# Designing a minibinder against a Colwellia sigma-70 factor

The target is a sigma-70 family RNA polymerase sigma factor from an unclassified Colwellia, possibly a single domain of it: MLKIEVLSGMLAGENEAFEKCYRLFSPALYGFIIRICRDESTANDLLQDTFVDAFNSIGSFDKNRCFASWIKRIGFNNTLNNIKKVKRQQEVFSQLTYLFTDGSYVNNEAENQNLLDNLLAQITETERMVLWLSVVEQYKHGEIGRIFNKTASFSKSTLSRTLKKLKIKSEAKKYAG

The starting binder has 67 residues: MSKAEKVMKESYEAVEKALESDNSGLSREELMKKAREAVREVLKKYGLDDKDLKWLAEIAFAIAKGL

Backbone model:
């Protein structure tokens, strides 16, 4: 829970209050963003954008509501907007550079210390976001649909496909060979 | 099969096994504690730290419950 004096300081424009807020929430926000984007430069940019947006709109925050949920939602929205932007750019890029041979960041799976990152590399950014919102944040499919400006059915099918990808590779015959 | 895939498979299998007994009276939090402990044991088996234990357990739990 954010301390009332930190919130009051942010409303008064005090830099020390904003710094305390950043230190308090940046680890959790970065943890979410990096698992979706899997690019440190992008995650750092989105993290900073999230705090800039939060600080610019702090006056609209309803102090009777949960601040952690509020700033997380700004982070979710910025991350989703980045996913949409990247997809649009990739579609244009693919149309112009179908001769492009390398640049896959999905194969950042050199055996390293981060098991979770290796697993998440197997699924798309959209799939990672639906997975996180559903299993970590416990949003209902209707809520996830609204976040994506889509339907509950979109969330259900995306989650089902995502879990199936993570489970299907575990089926006995394929895994023994 | 990659090390990550092996660990994920063993993780959701361990969660399934841990939840086989009648847990109908347990809260989600209590079930998740069981799931985290099951996944922690898998991580120990592979010599892996538990930095991402909560995330892995949530995924394993979701797979084990048949979402």
């Amino acid at each position: 829970m954010l301390k009332i004096e930190v919130l009051s300081g942010m409303l008064a424009g005090e830099n020390e209050a904003f710094e305390k807020c950043y230190r308090l929430f940046s680890p959790a926000l970065y943890g979410f963003i990096i698992r979706i984007c899997r690019d440190e430069s992008t995650a750092n940019d989105l993290l900073q954008d999230t705090f800039v947006d939060a600080f610019n709109s702090i006056g609209s925050f309803d102090k009777n509501r949960c601040f952690a949920s509020w700033i997380k939602r700004i982070g979710f929205n910025n991350t989703l907007n980045n996913i949409k932007k990247v997809k649009r750019q990739q579609e244009v890029f693919s149309q112009l550079t179908y001769l492009f041979t390398d640049g896959s960041y999905v194969n950042n799976e050199a055996e390293n210390q981060n098991l979770l990152d290796n697993l998440l590399a197997q699924i798309t950014e959209t799939e990672r976001m639906v997975l996180w919102l559903s299993v970590v944040e416990q949003y209902k499919h209707g809520e996830i649909g609204r976040i994506f400006n889509k339907t509950a059915s979109f969330s259900k099918s995306t989650l089902s496909r995502t879990l199936k990808k993570l489970k299907i590779k575990s089926e006995a015959k394929k895994y023994a060979g | 099969m990659s090390k990550a895939e092996k660990v994920m498979k063993e993780s959701y299998e361990a969660v399934e096994k841990a939840l086989e007994s009648d847990n109908s009276g347990l809260s989600r939090e209590e079930l998740m504690k069981k799931a985290r402990e099951a996944v922690r044991e898998v991580l120990k088996k592979y010599g892996l730290d538990d930095k991402d234990l909560k995330w892995l357990a949530e995924i394993a739990f979701a797979i084990a419950k048949g979402l």

The site is largely helical and nonpolar. Binder helix 1 lies against target Leu115, Leu119, Lys167 and Ser170, while helix 3 covers a surface including target Leu116, Leu131, Trp132, Val135 and Leu163. Target Arg35 forms a salt bridge with a binder loop.

All structures and binding effects here are inferred by computation, not observed. Each step makes substitutions in the template, the best design so far, and is compared with it.

1. What does K9R+E58Q do, where binder Lys9 touches target Ser170 and Glu58 touches target Val135? The pair is predicted to be harmful and is dropped. Both new residues keep the same partners, so the contacts do not explain the decline.

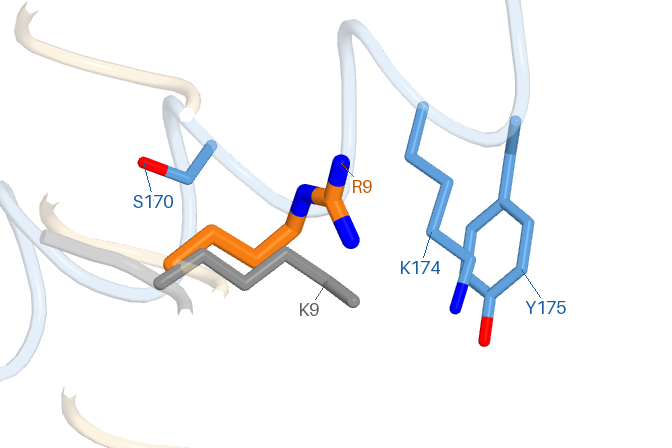
K9R near target Ser170, Lys174 and Tyr175, with the old side chain gray, the new one orange and target residues blue. Dashes in these pictures mark polar contacts in a single prediction; the text goes by what most predictions agree on, which may be fewer bonds.

2. Binder Trp55 spans target Arg35, Leu116, Leu131, Trp132 and Val136, and Ile63 meets target Leu163, Leu166 and Lys167. How does W55L+I63E fare? It underperforms badly in silico, and the binder cannot be reliably placed. Burying a charge among leucines is a plausible cause, though the two substitutions are not separated.

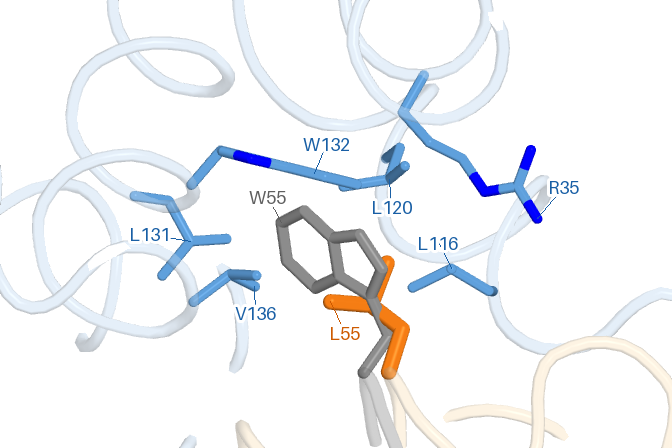
W55L among target Arg35, Leu116, Leu131 and Trp132.

3. What if W55P+E58Q replaces that same tryptophan, along with the glutamate beside target Val135? The design is far more likely to bind, by the model, and becomes the template. Pro55 touches just target Leu116 and Trp132, while Gln58 hydrogen-bonds to the backbone of target Val135. Proline may suit this spot near the start of helix 3, where its missing backbone NH costs little, but the gain belongs to the pair.

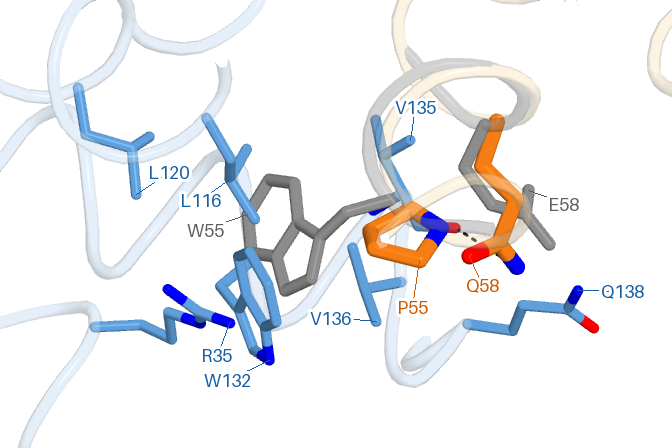
W55P+E58Q with target Leu116, Trp132, Val135 and Val136.

4. Binder Glu13 has no steady partner, whereas Gln58 makes that backbone bond. What follows from E13W+Q58V? It is predicted to be very harmful. Trp13 finds no partner either, and Val58 rests against target Val135 and Val136. Valine's side chain cannot hydrogen-bond and is poorly suited to helices, and either fact may matter.

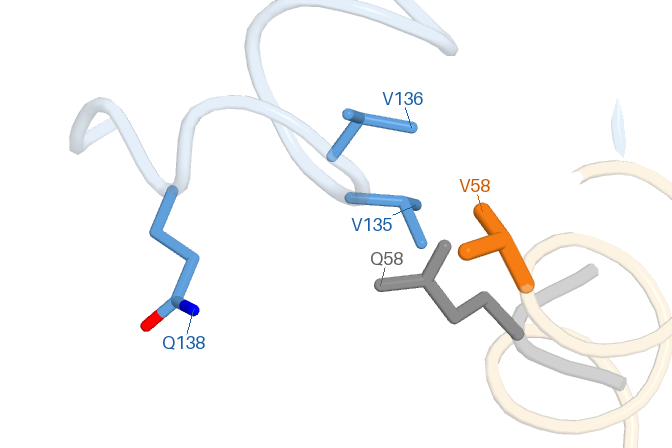
Q58V beside target Val135, Val136 and Gln138.

5. With binder Ala4 now against target Asn118, and Pro55 against target Leu116 and Trp132, how does A4S+P55W compare? It underperforms in silico. Ser4 meets target Leu115, Trp55 recovers its broad footprint, and binder Arg28 hydrogen-bonds to target Gln138. More contact need not be better: the cost may lie in losing proline or in placing polar serine beside leucine.

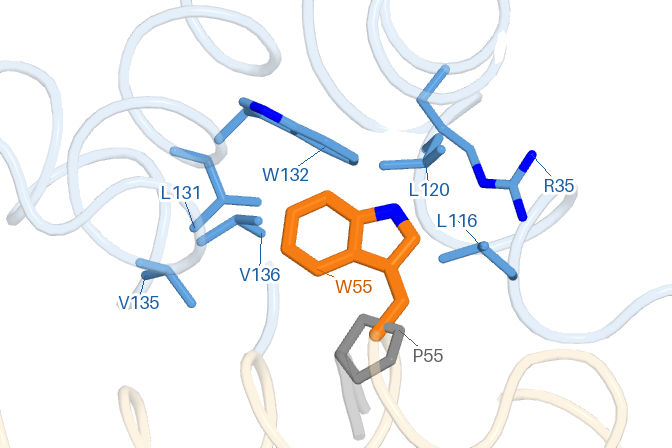
P55W among target Arg35, Leu116, Leu131 and Trp132.

6. Binder Lys6 has no lasting contact, while Tyr12 lies along target Lys167 and hydrogen-bonds to the backbone of target Ile168. What comes of K6M+Y12K? Binding is less likely, by the model. Met6 stays unengaged, and Lys12 only grazes target Lys167 and Glu171. Losing the ring and its hydrogen bond is the likelier cause.

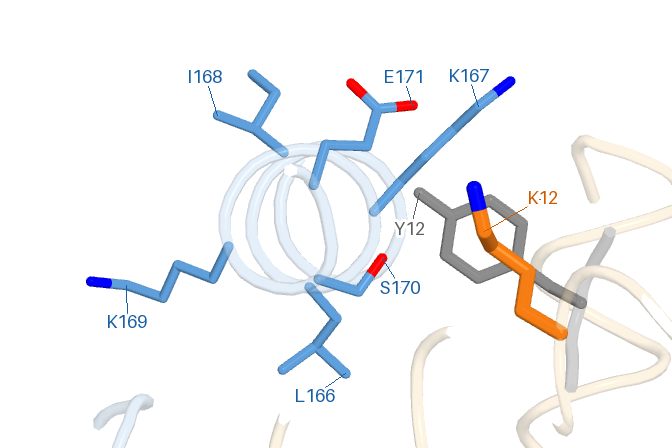
Y12K near target Lys167, Ile168 and Glu171.

7. What about V7N+E13K, which changes the binder valine on target Leu115 and the unpartnered Glu13? This step is predicted to be strongly harmful. Asn7 still meets target Leu115, Lys13 brushes target Glu171, and contacts appear elsewhere. A polar amide is probably a poor replacement for valine against leucine.

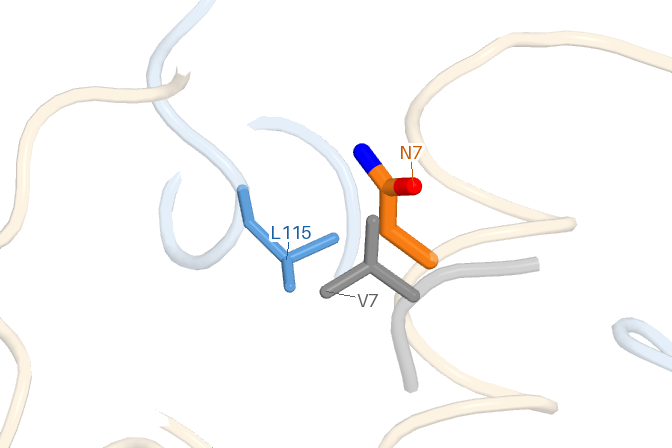
V7N beside target Leu115.

8. Binder Asp52 makes the salt bridge to target Arg35 and touches target Leu116, while Lys6 remains free. How does K6R+D52A turn out? It underperforms in silico. Neither new residue holds a contact, and binder Leu56 loses target Leu115 and Leu116. The salt bridge may help seat the start of helix 3.

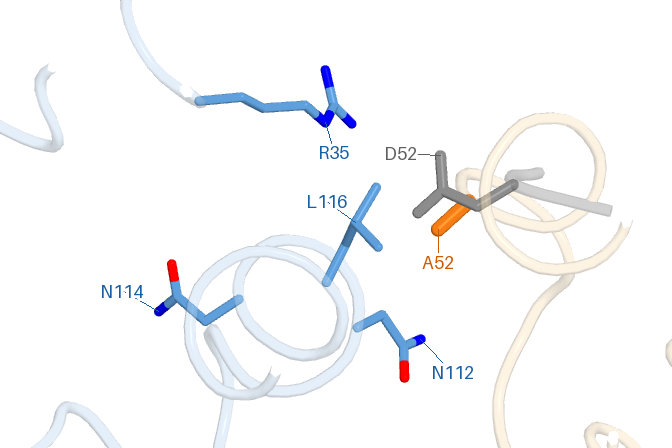
D52A near target Arg35, Asn114 and Leu116.

9. Binder Met8 rests on target Leu119, and Arg28, in helix 2, skims target Gln138. What is the effect of M8F+R28Y? The pair is predicted to be helpful and joins the template. Phe8 reaches both target Leu119 and Leu166, while Tyr28 stays marginal. A ring bridging the leucines is the probable reason, although it is not tested alone.

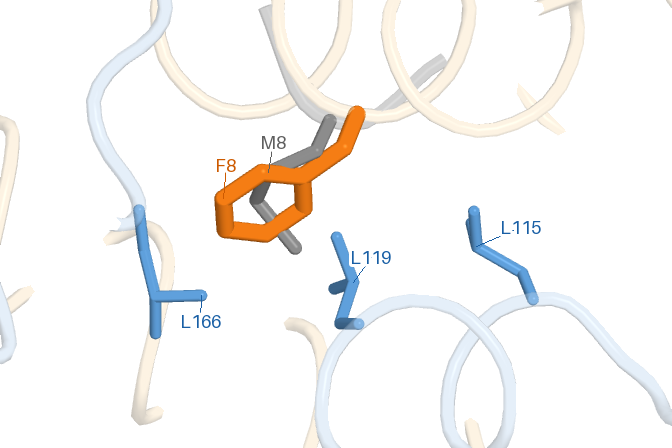
M8F with target Leu115, Leu119 and Leu166.

10. Binder Met1 touches target Ile168, and Ile63 still sits on target Leu163, Leu166 and Lys167. Where does M1I+I63W lead? By the model, binding becomes far less likely. Ile1 meets target Lys173 instead, and Trp63 keeps only the leucines. Binder Phe8 loses target Leu166, and binder Glu5 and Lys9 lose target Ile168, suggesting that the bulky indole crowds helix 1.

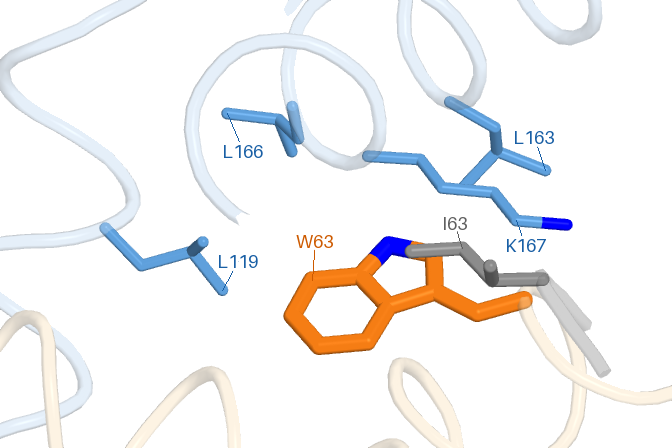
I63W among target Leu163, Leu166 and Lys167.

11. Binder Tyr12 bonds to target Ile168, and Tyr28 lightly touches target Gln138. What happens when Y12F+Y28F removes both hydroxyls? The change is predicted to be harmful. Phe28 remains peripheral, while Phe12 keeps target Lys167 but loses the backbone bond. Other helix 1 contacts with target Leu166 and Ile168 also vanish, so that bond may help position the helix.

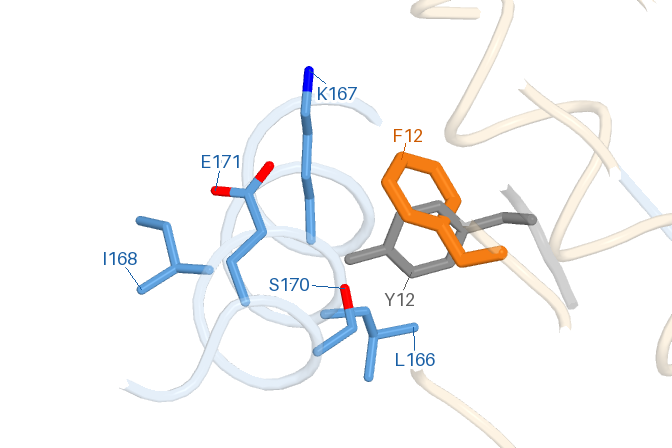
Y12F near target Leu166, Lys167 and Ile168.

12. Binder Glu16 only just reaches target Lys167, which Ile63 contacts along with the leucines. How does E16W+I63Y do? It underperforms in silico by a wide margin. Trp16 has no steady partner. Tyr63 bonds to the backbone of target Lys167 but gives up target Leu163, and helix 1 again sheds contacts. As in step 10, a large ring seems to fit poorly.

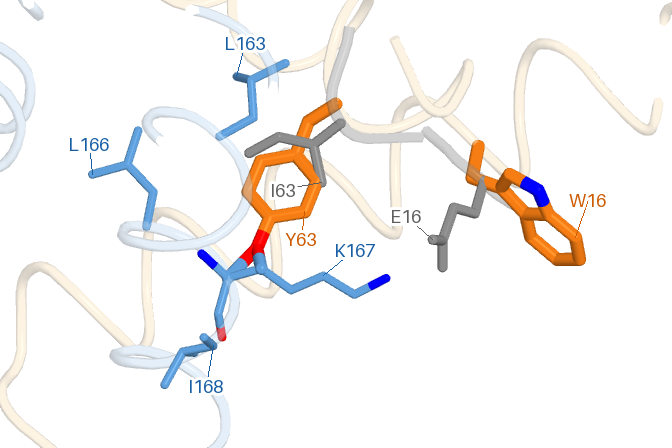
E16W+I63Y with target Leu163, Leu166, Lys167 and Ile168.

13. What if Y12S+L56M alters both the tyrosine at target Lys167 and Ile168 and the leucine on target Leu115 and Leu116? The design is less likely to bind, by the model. Met56 keeps the same partners, but Ser12 holds none. Serine is probably too short to reach the target loop.

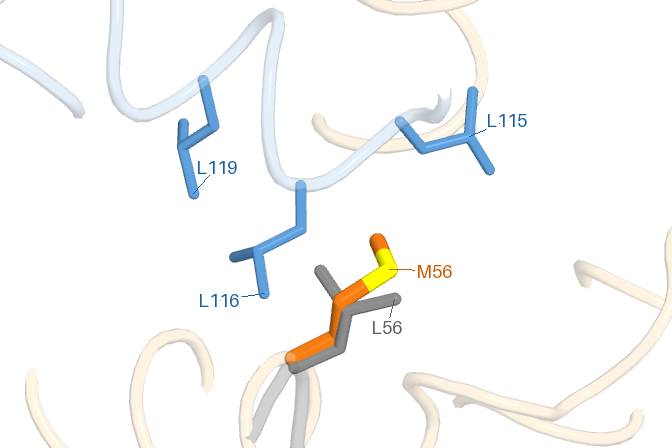
L56M beside target Leu115, Leu116 and Leu119.

14. Binder Glu5 touches target Ile168, and Ala62 sits against target Val135 and Leu163. What does E5F+A62L bring? It is predicted to be harmful. Phe5 spreads over target Leu119, Gln122, Leu166, Lys169 and Ser170, while Leu62 retains only target Leu163. The binder shifts, and its Tyr12 bonds to target Ser170 instead of Ile168. Added bulk at either position may force a less favorable fit.

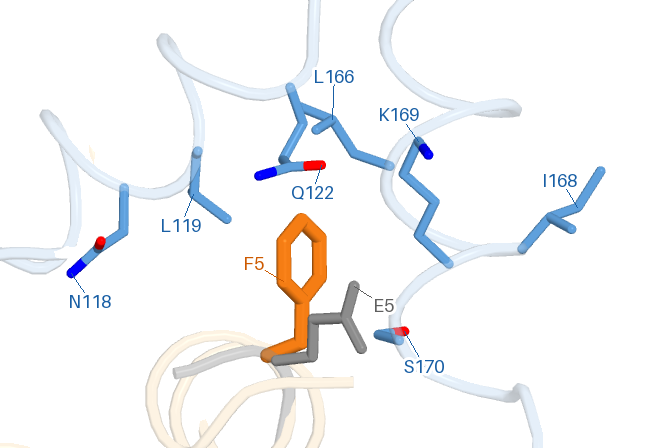
E5F among target Leu119, Gln122, Leu166 and Ile168.

15. Binder Lys51 grazes target Asn114, and in this template Gln58 bonds to the backbone of target Val136. How does K51P+Q58F compare? It underperforms severely in silico. Pro51 holds no contact, Phe58 lies on target Val135 and Val136 without a hydrogen bond, and binder Ile63 loses target Leu166. This echoes step 4 in suggesting that the bond matters, though a stiffer loop could contribute.

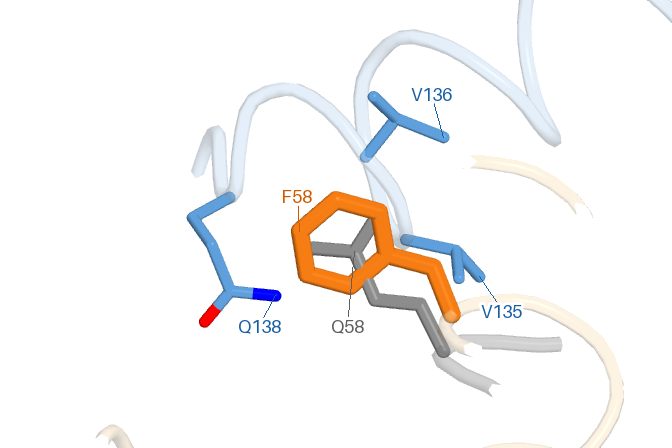
Q58F beside target Val135, Val136 and Gln138.

The best design comes from step 9, carries M8F+R28Y+W55P+E58Q, and greatly outperforms the start in silico, with a confidently predicted interface: MSKAEKVFKESYEAVEKALESDNSGLSYEELMKKAREAVREVLKKYGLDDKDLKPLAQIAFAIAKGL

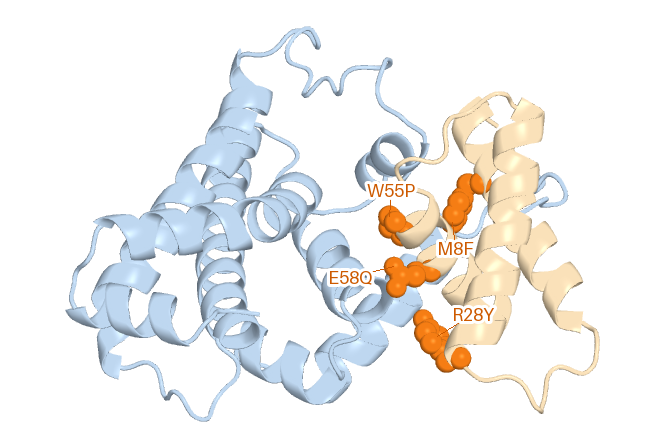
The final complex, with the target pale blue, the binder pale orange and side chains that differ from the start as orange spheres.

Against this target, the predictions favor a closely fitted nonpolar core: binder Val7 and Leu56 on target Leu115, Phe8 across target Leu119 and Leu166, compact Pro55 by target Trp132, and small Ala62 and aliphatic Ile63 on target Leu163. Around it they favor polar anchors, with binder Asp52 pairing with target Arg35, and binder Tyr12 and Gln58 bonding to the target backbone.

They disfavor a polar residue at binder position 7, charge or large rings at 63, extra bulk at 5 and 62 together, and removing the anchors, even for nonpolar contact. Because substitutions come in pairs throughout, each single-position preference remains an inference.